The starting design is a 112-residue nanobody that sits against a DUF4391 domain-containing protein from Clostridiaceae, using mainly CDR2 and CDR3.

Target: MFNLPPDYEVNKKFDIKMFTTSQLTPKEKKYFKDNVVQIELKYQITGEDIASFIDEEHNCQAIMFFEVEVKDLKSAKTIGEIIQRVVKPLVVIRFFDFKGMERYCFAYKRLNKLDNTQIVIDEIIFTPISSIFLQNETKELISKYLDFDEVKNKVNKLFFYYEMFSKAAVISNRAYFFGYRGVLSSNIFYDLDTMKLLTRLFREIEGFEREKSIANTTAEKAQINMKIKNTIDKINKLTE

Starting design: EVQLVESGGGLVQAGGSLRLSCVASGIILSSFWTAWYRQPPGNERDWVATILSGSTAYADSVKGRFTVSRDNAKNTLYLQMNSLEPEDTATYYCWDMLNIIWGQGTLVTVSS

Computed backbone of the complex, before any changes:
Amino acid sequence: MFNLPPDYEVNKKFDIKMFTTSQLTPKEKKYFKDNVVQIELKYQITGEDIASFIDEEHNCQAIMFFEVEVKDLKSAKTIGEIIQRVVKPLVVIRFFDFKGMERYCFAYKRLNKLDNTQIVIDEIIFTPISSIFLQNETKELISKYLDFDEVKNKVNKLFFYYEMFSKAAVISNRAYFFGYRGVLSSNIFYDLDTMKLLTRLFREIEGFEREKSIANTTAEKAQINMKIKNTIDKINKLTE
Amino acid sequence: EVQLVESGGGLVQAGGSLRLSCVASGIILSSFWTAWYRQPPGNERDWVATILSGSTAYADSVKGRFTVSRDNAKNTLYLQMNSLEPEDTATYYCWDMLNIIWGQGTLVTVSS
Repeated sequence: MFNLPPDYEVNKKFDIKMFTTSQLTPKEKKYFKDNVVQIELKYQITGEDIASFIDEEHNCQAIMFFEVEVKDLKSAKTIGEIIQRVVKPLVVIRFFDFKGMERYCFAYKRLNKLDNTQIVIDEIIFTPISSIFLQNETKELISKYLDFDEVKNKVNKLFFYYEMFSKAAVISNRAYFFGYRGVLSSNIFYDLDTMKLLTRLFREIEGFEREKSIANTTAEKAQINMKIKNTIDKINKLTE
Repeated sequence: EVQLVESGGGLVQAGGSLRLSCVASGIILSSFWTAWYRQPPGNERDWVATILSGSTAYADSVKGRFTVSRDNAKNTLYLQMNSLEPEDTATYYCWDMLNIIWGQGTLVTVSS
């Protein structure tokens, strides 16, 4: 998992009920219990080699790397949103199922200004479903750009995590533009505001794709495609 | 150094109450995922209760009888145990997920 240093290994399995806290609805608790087979904390980045980041909206003293076995990866989006909401530290989740398929979940989240014990998820990304055992492009790109030594921004845990998050967003959206390897290799990952803008632009593309899926005419689809192209042009400008 | 120190255990009659404390040093509890576990005599450690991002969760065997809470000013986690039963007899441990450490435990004995 990301060739993380062995010193960060934890390998601790958790009772699934630990995650069904009082902030979940009865429907969410049932869904979680029905679909989750196992939850294990594999790695945890702690200490100050990568500095903690604490301000009004962030308390980033750890980055936690979970493996979550689900009955079916179709549940991963709901289960990932629950885990990201109930676990205050920064979390990366590797979902897998018995069919040998996987996907990763990352979340850009902050503390609620009115109640600092609660999490607000600003952005969440799920990588494409890919094979654990067979070679594939998603697996190649994750290894090349998200491995521990390939994440270059080690100023603090927030910036380290957002580099991973932003690169995962590029990998997940690579079908929209040819320049994605140039973006992944660029220096935009040293600037938090640029990384936030990048992920917002991908959220816009996702929104336009949803609009296109319900559009009724070729003319409507063409107009939406132009909006997507303009958004891609903005992404390419970030790397100039 | 990070330390967790449990206290408040003792001998109590069935139906009675105890409050356990876990004092943390070297960390700020309000920033951590913390839990209570217990180890009954001759058995494995069992999960009891959790505070996670301001929310609580409980094992079925203690729900409605036990309450987990914390005092940020004292950097202390509490377990209020009411309506105690002989089956609650165990060594109770505080656990901190961030530093992956245990306290030394505090023994609770519930007599019939």

Numbering is sequential along each chain, not an antibody scheme. All structures and outcomes here are computed predictions, with no affinity measured.

The binder's W33 (CDR1) rests on target M18, F19 and F66. Its framework W47 lies against target D15, K17 and M18, and its D60 forms a salt bridge with K17. CDR2 follows the target's T21–Q23 loop and reaches V86 and K88, while CDR3 covers strand residues including F14 and M64. Each design below changes the template, meaning the best binder so far, and is compared with it.

S55→P in CDR2, with M97→V and L98→E in CDR3, is predicted to weaken binding. The model cannot place this design reliably, so only the old contacts offer clues. Proline lacks the hydroxyl with which S55 can hydrogen-bond to target Q23, valine branches where M97 reaches toward target F14, L41, M64 and F66, and glutamate brings a charge beside target Q61.

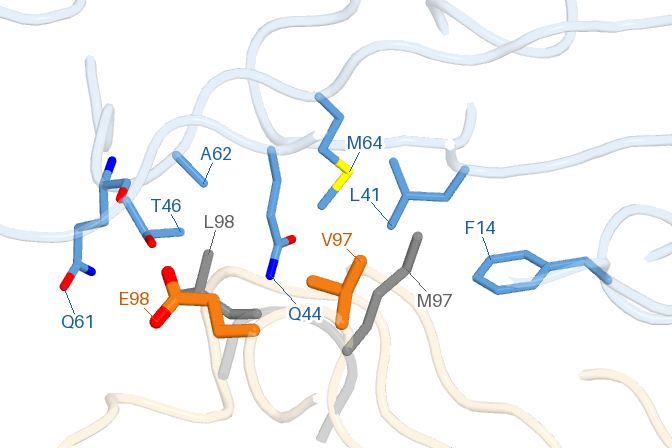
M97→V and L98→E near target F14, Q44, Q61 and M64, with old side chains gray, new ones orange and target residues blue. Dashes in these pictures mark polar contacts in a single prediction; the discussion ignores those that don't recur across predictions.

Once F32→W, L52→Y and S55→R are introduced, the nanobody becomes a weaker predicted binder, with no dependable pose. F32 only grazes target Q61, but L52 sits against target T21 and V86, and S55 against T21 and Q23. All three side chains grow, so crowding is plausible.

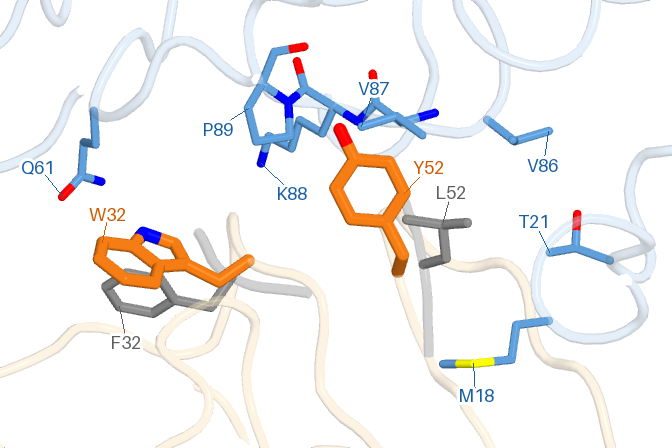
L52→Y and F32→W, laid onto the template's pose, near target T21, Q61, V86 and K88.

Following L52→V and T56→N in CDR2, the target is expected to be bound less well. The pose is uncertain. Valine may be too short to bridge target T21 and V86. T56 bonds to target S22 through its backbone, which asparagine could also do, so the contacts say little about that change.

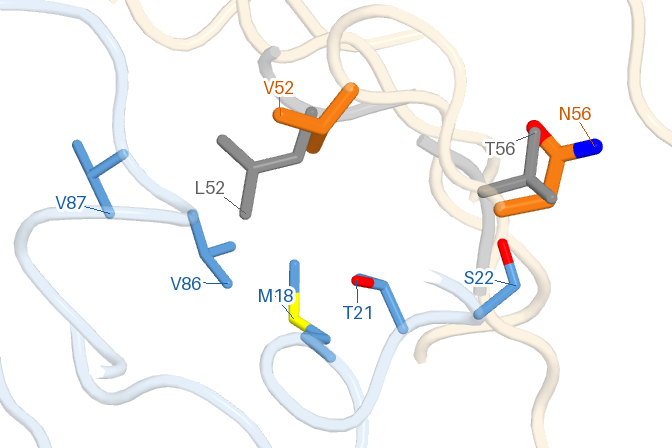
L52→V and T56→N beside target T21, S22 and V86.

In this binder, F32→H, L52→F and S53→R together reduce predicted binding. No reliable placement emerges. Serine 53 hydrogen-bonds to the backbone of target V86 and K88, which a long arginine is unlikely to reproduce, and a rigid ring may fit poorly in leucine's place.

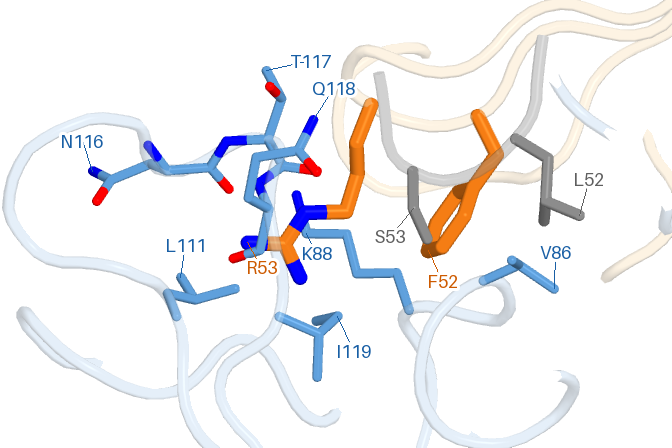
L52→F and S53→R, overlaid on the template's pose, near target V86, K88 and T117.

The S30→V, S55→T variant is dropped, as it is predicted to bind worse. Its pose is unresolved and the cause unclear: S30 in CDR1 has no lasting target contact, and threonine keeps a hydroxyl. Its extra methyl may be awkward beside target T21 and Q23.

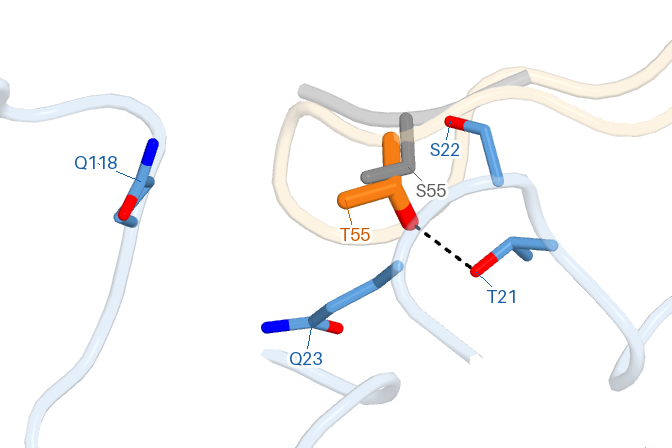
S55→T beside target T21, S22 and Q23.

In CDR3, M97→G strengthens predicted binding, and this design becomes the template. Methionine's contacts with target F14, L41, M64 and F66 disappear, but the glycine backbone hydrogen-bonds to target Q44, and the binder's W33 now reaches target M64. Removing the side chain probably lets the binder settle closer, outweighing the lost hydrophobic contact.

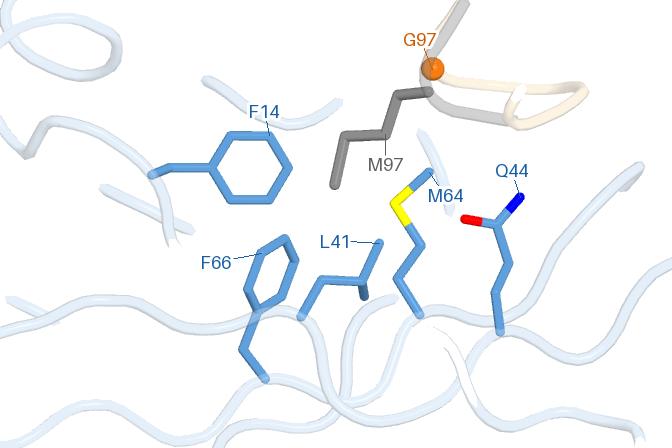
M97→G among target F14, L41, Q44, M64 and F66.

With L52→Y and S53→H, the nanobody becomes a much weaker binder in the prediction. It has no trustworthy pose. Two rings replace a leucine nestled against target F19, T21 and V86 and a serine bonded to the backbone of V86 and K88, and there may be too little room for them.

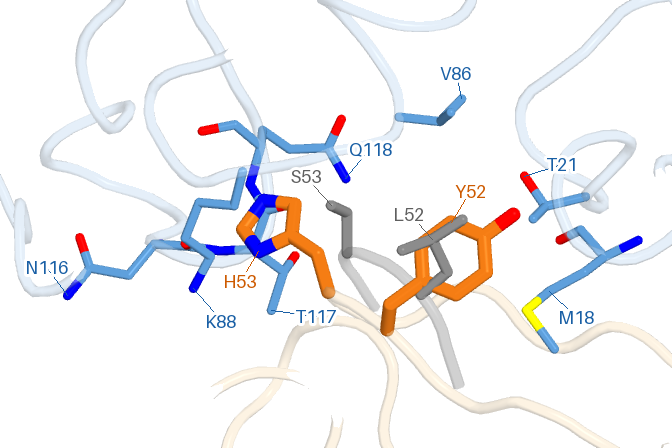
L52→Y and S53→H, placed on the template's pose, near target T21, V86 and K88.

After S55→G and A57→S, the target is predicted to be bound far better, and both changes enter the template. Serine 57 keeps alanine's contacts with target M18 and T21 and adds a hydrogen bond to the M18 backbone. Glycine 55 only brushes target T21–Q23, where serine rested on T21. The backbones of binder L52 and S53 now bond to target Q23, and L52 reaches target V87. The pair seems to seat CDR2 more snugly, though their shares cannot be separated.

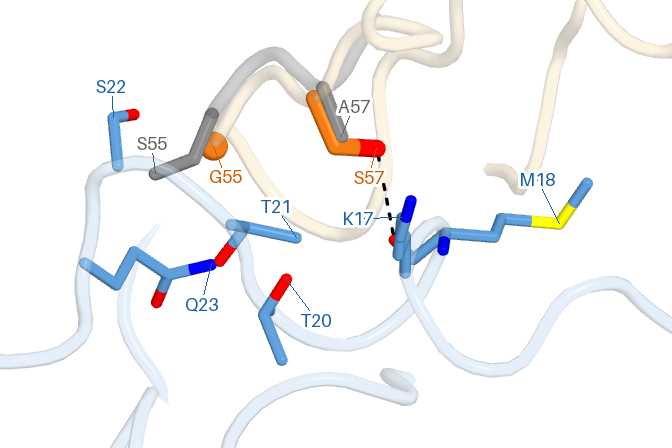
A57→S and S55→G along target M18, T21, S22 and Q23.

Together, F32→Y and S57→G sharply reduce modelled binding. Tyrosine lies against target K88 and P89, where phenylalanine only skimmed N59 and Q61. Glycine, however, gives up the hydrogen bond to target M18 and the contacts with M18 and T21, which is the likelier cause.

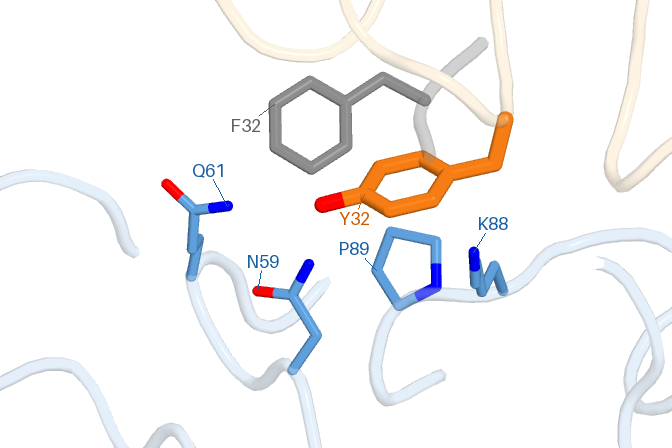
F32→Y with target N59, Q61, K88 and P89.

The T50→H, S57→T variant is set aside, with far worse predicted binding and no settled pose. Both CDR2 positions touch target M18, so an imidazole and an added methyl may overfill the space around it.

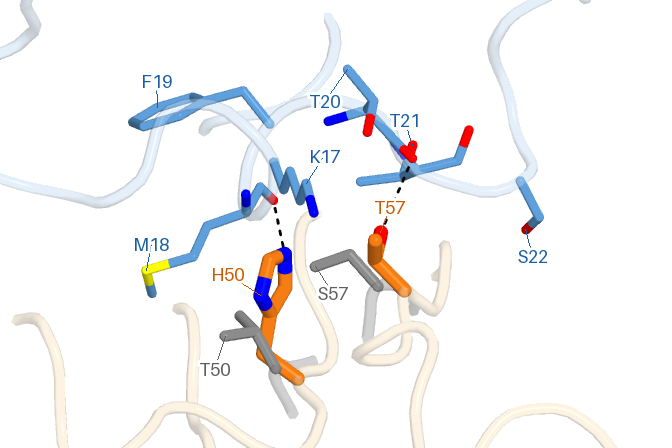
S57→T and T50→H around target M18, F19 and T21.

In CDR2, S53→K with T56→P greatly weakens predicted binding. The model finds no convincing pose. Lysine would put a long, positive side chain beside target K88, where serine bonds to the backbone. Proline has no backbone NH and may disrupt the pairing between binder T56 and target S22.

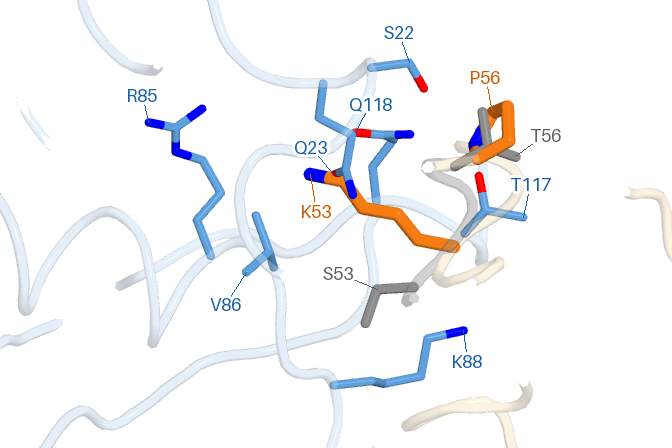
S53→K and T56→P, superposed on the template's pose, near target S22, Q23, V86 and K88.

Once S53→G and G55→S are made, the design is expected to be a far weaker binder. Glycine 53 bonds through its backbone to target V86 and Q118, but loses serine's contacts with K88 and Q23. The restored serine 55 touches target T21 and hydrogen-bonds to Q23, while the backbone of binder L52 loses its bond to Q23. That side chain may compete with the backbone for this glutamine.

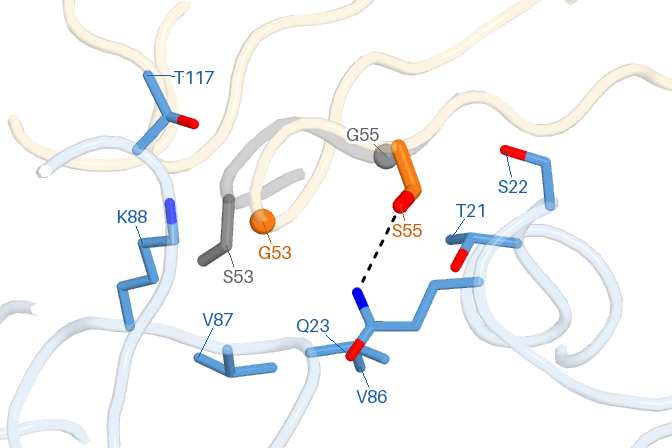
S53→G and G55→S near target Q23, V86 and K88.

Following I100→L in CDR3, the target is predicted to be bound about as well as before, and the template keeps isoleucine. Both isomers rest on target V10 and Q44, so branching seems to matter little here.

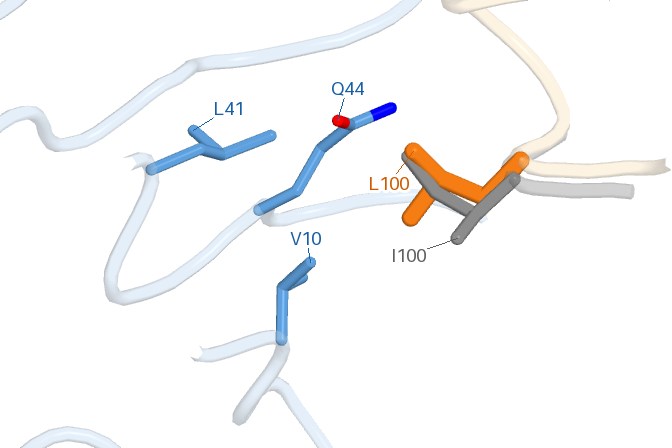
I100→L beside target V10, L41 and Q44.

In this binder, F32→I, S53→N and I100→L boost predicted binding, and all three join the template. Isoleucine 32 lies against target K88 and P89, trading away light contact with N59 and Q61. Asparagine 53 keeps the backbone bond to target Q23 and exchanges serine's bonds to V86 and K88 for one to the T117 backbone, while touching K88, T117 and I119. Binder L52 loses its bond to Q23, and leucine 100 keeps the same partners. Since I100→L alone is neutral, the gain probably comes from position 32, 53 or both.

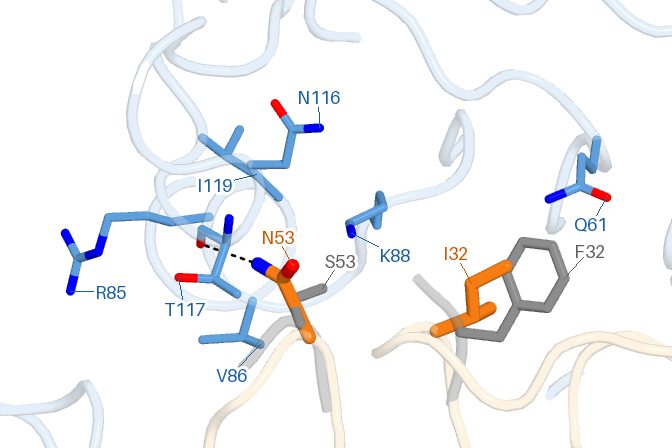
S53→N and F32→I near target K88, T117 and I119.

The W33→H, N53→Y, G54→Q variant is discarded, being predicted to bind far worse. Its placement is unreliable. Histidine is smaller and more polar than the tryptophan spanning target F14, M18, F19, M64 and F66, while tyrosine and glutamine add bulk near target T117 and Q23.

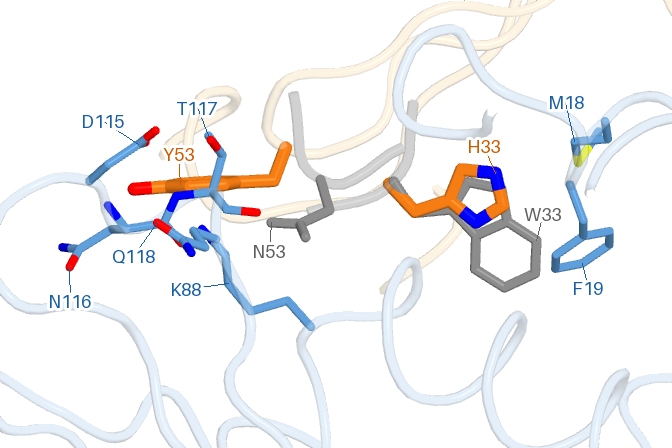
N53→Y and W33→H, laid onto the template's pose, near target M18, F19, K88 and T117.

The best design overall carries F32→I, S53→N, S55→G, A57→S, M97→G and I100→L. Its interface is modelled with confidence, and it is predicted to bind far better than the start.

Final design: EVQLVESGGGLVQAGGSLRLSCVASGIILSSIWTAWYRQPPGNERDWVATILNGGTSYADSVKGRFTVSRDNAKNTLYLQMNSLEPEDTATYYCWDGLNLIWGQGTLVTVSS

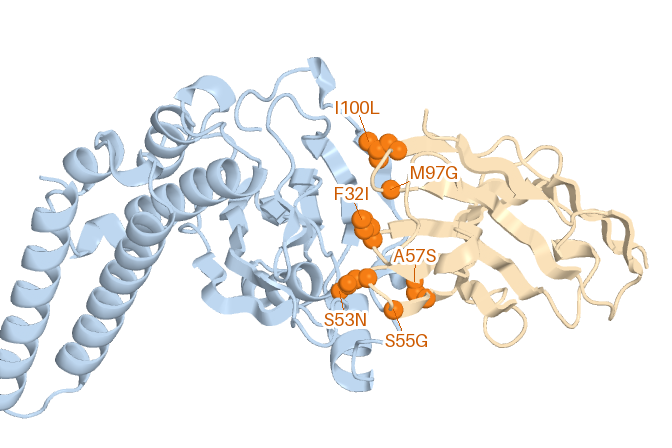
The final complex, with the target pale blue, the binder pale orange and side chains that differ from the start as orange spheres.

For this target, the predictions favor large hydrophobic side chains on the exposed patch and compact ones around it. Binder W33 covers target F14, M18, F19, M64 and F66, flanked by binder W47 and W95, with D60 pairing with target K17. The last three are never varied, so their importance is inferred from contacts. In CDR3, glycine 97 is preferred to methionine, bonding to target Q44 alongside L98, and position 100 accepts leucine or isoleucine.

In CDR2, the favored arrangement is leucine 52 against target V86, a small polar residue at 53, glycine 55, threonine 56 paired with the backbone of target S22, and serine 57 bonded to the backbone of target M18. In CDR1, isoleucine 32 suits target K88 and P89. The predictions discourage rings at 50, 52 or 53, long basic residues at 53 or 55, proline at 55 or 56, and shrinking W33, although each of these is tested only alongside other changes.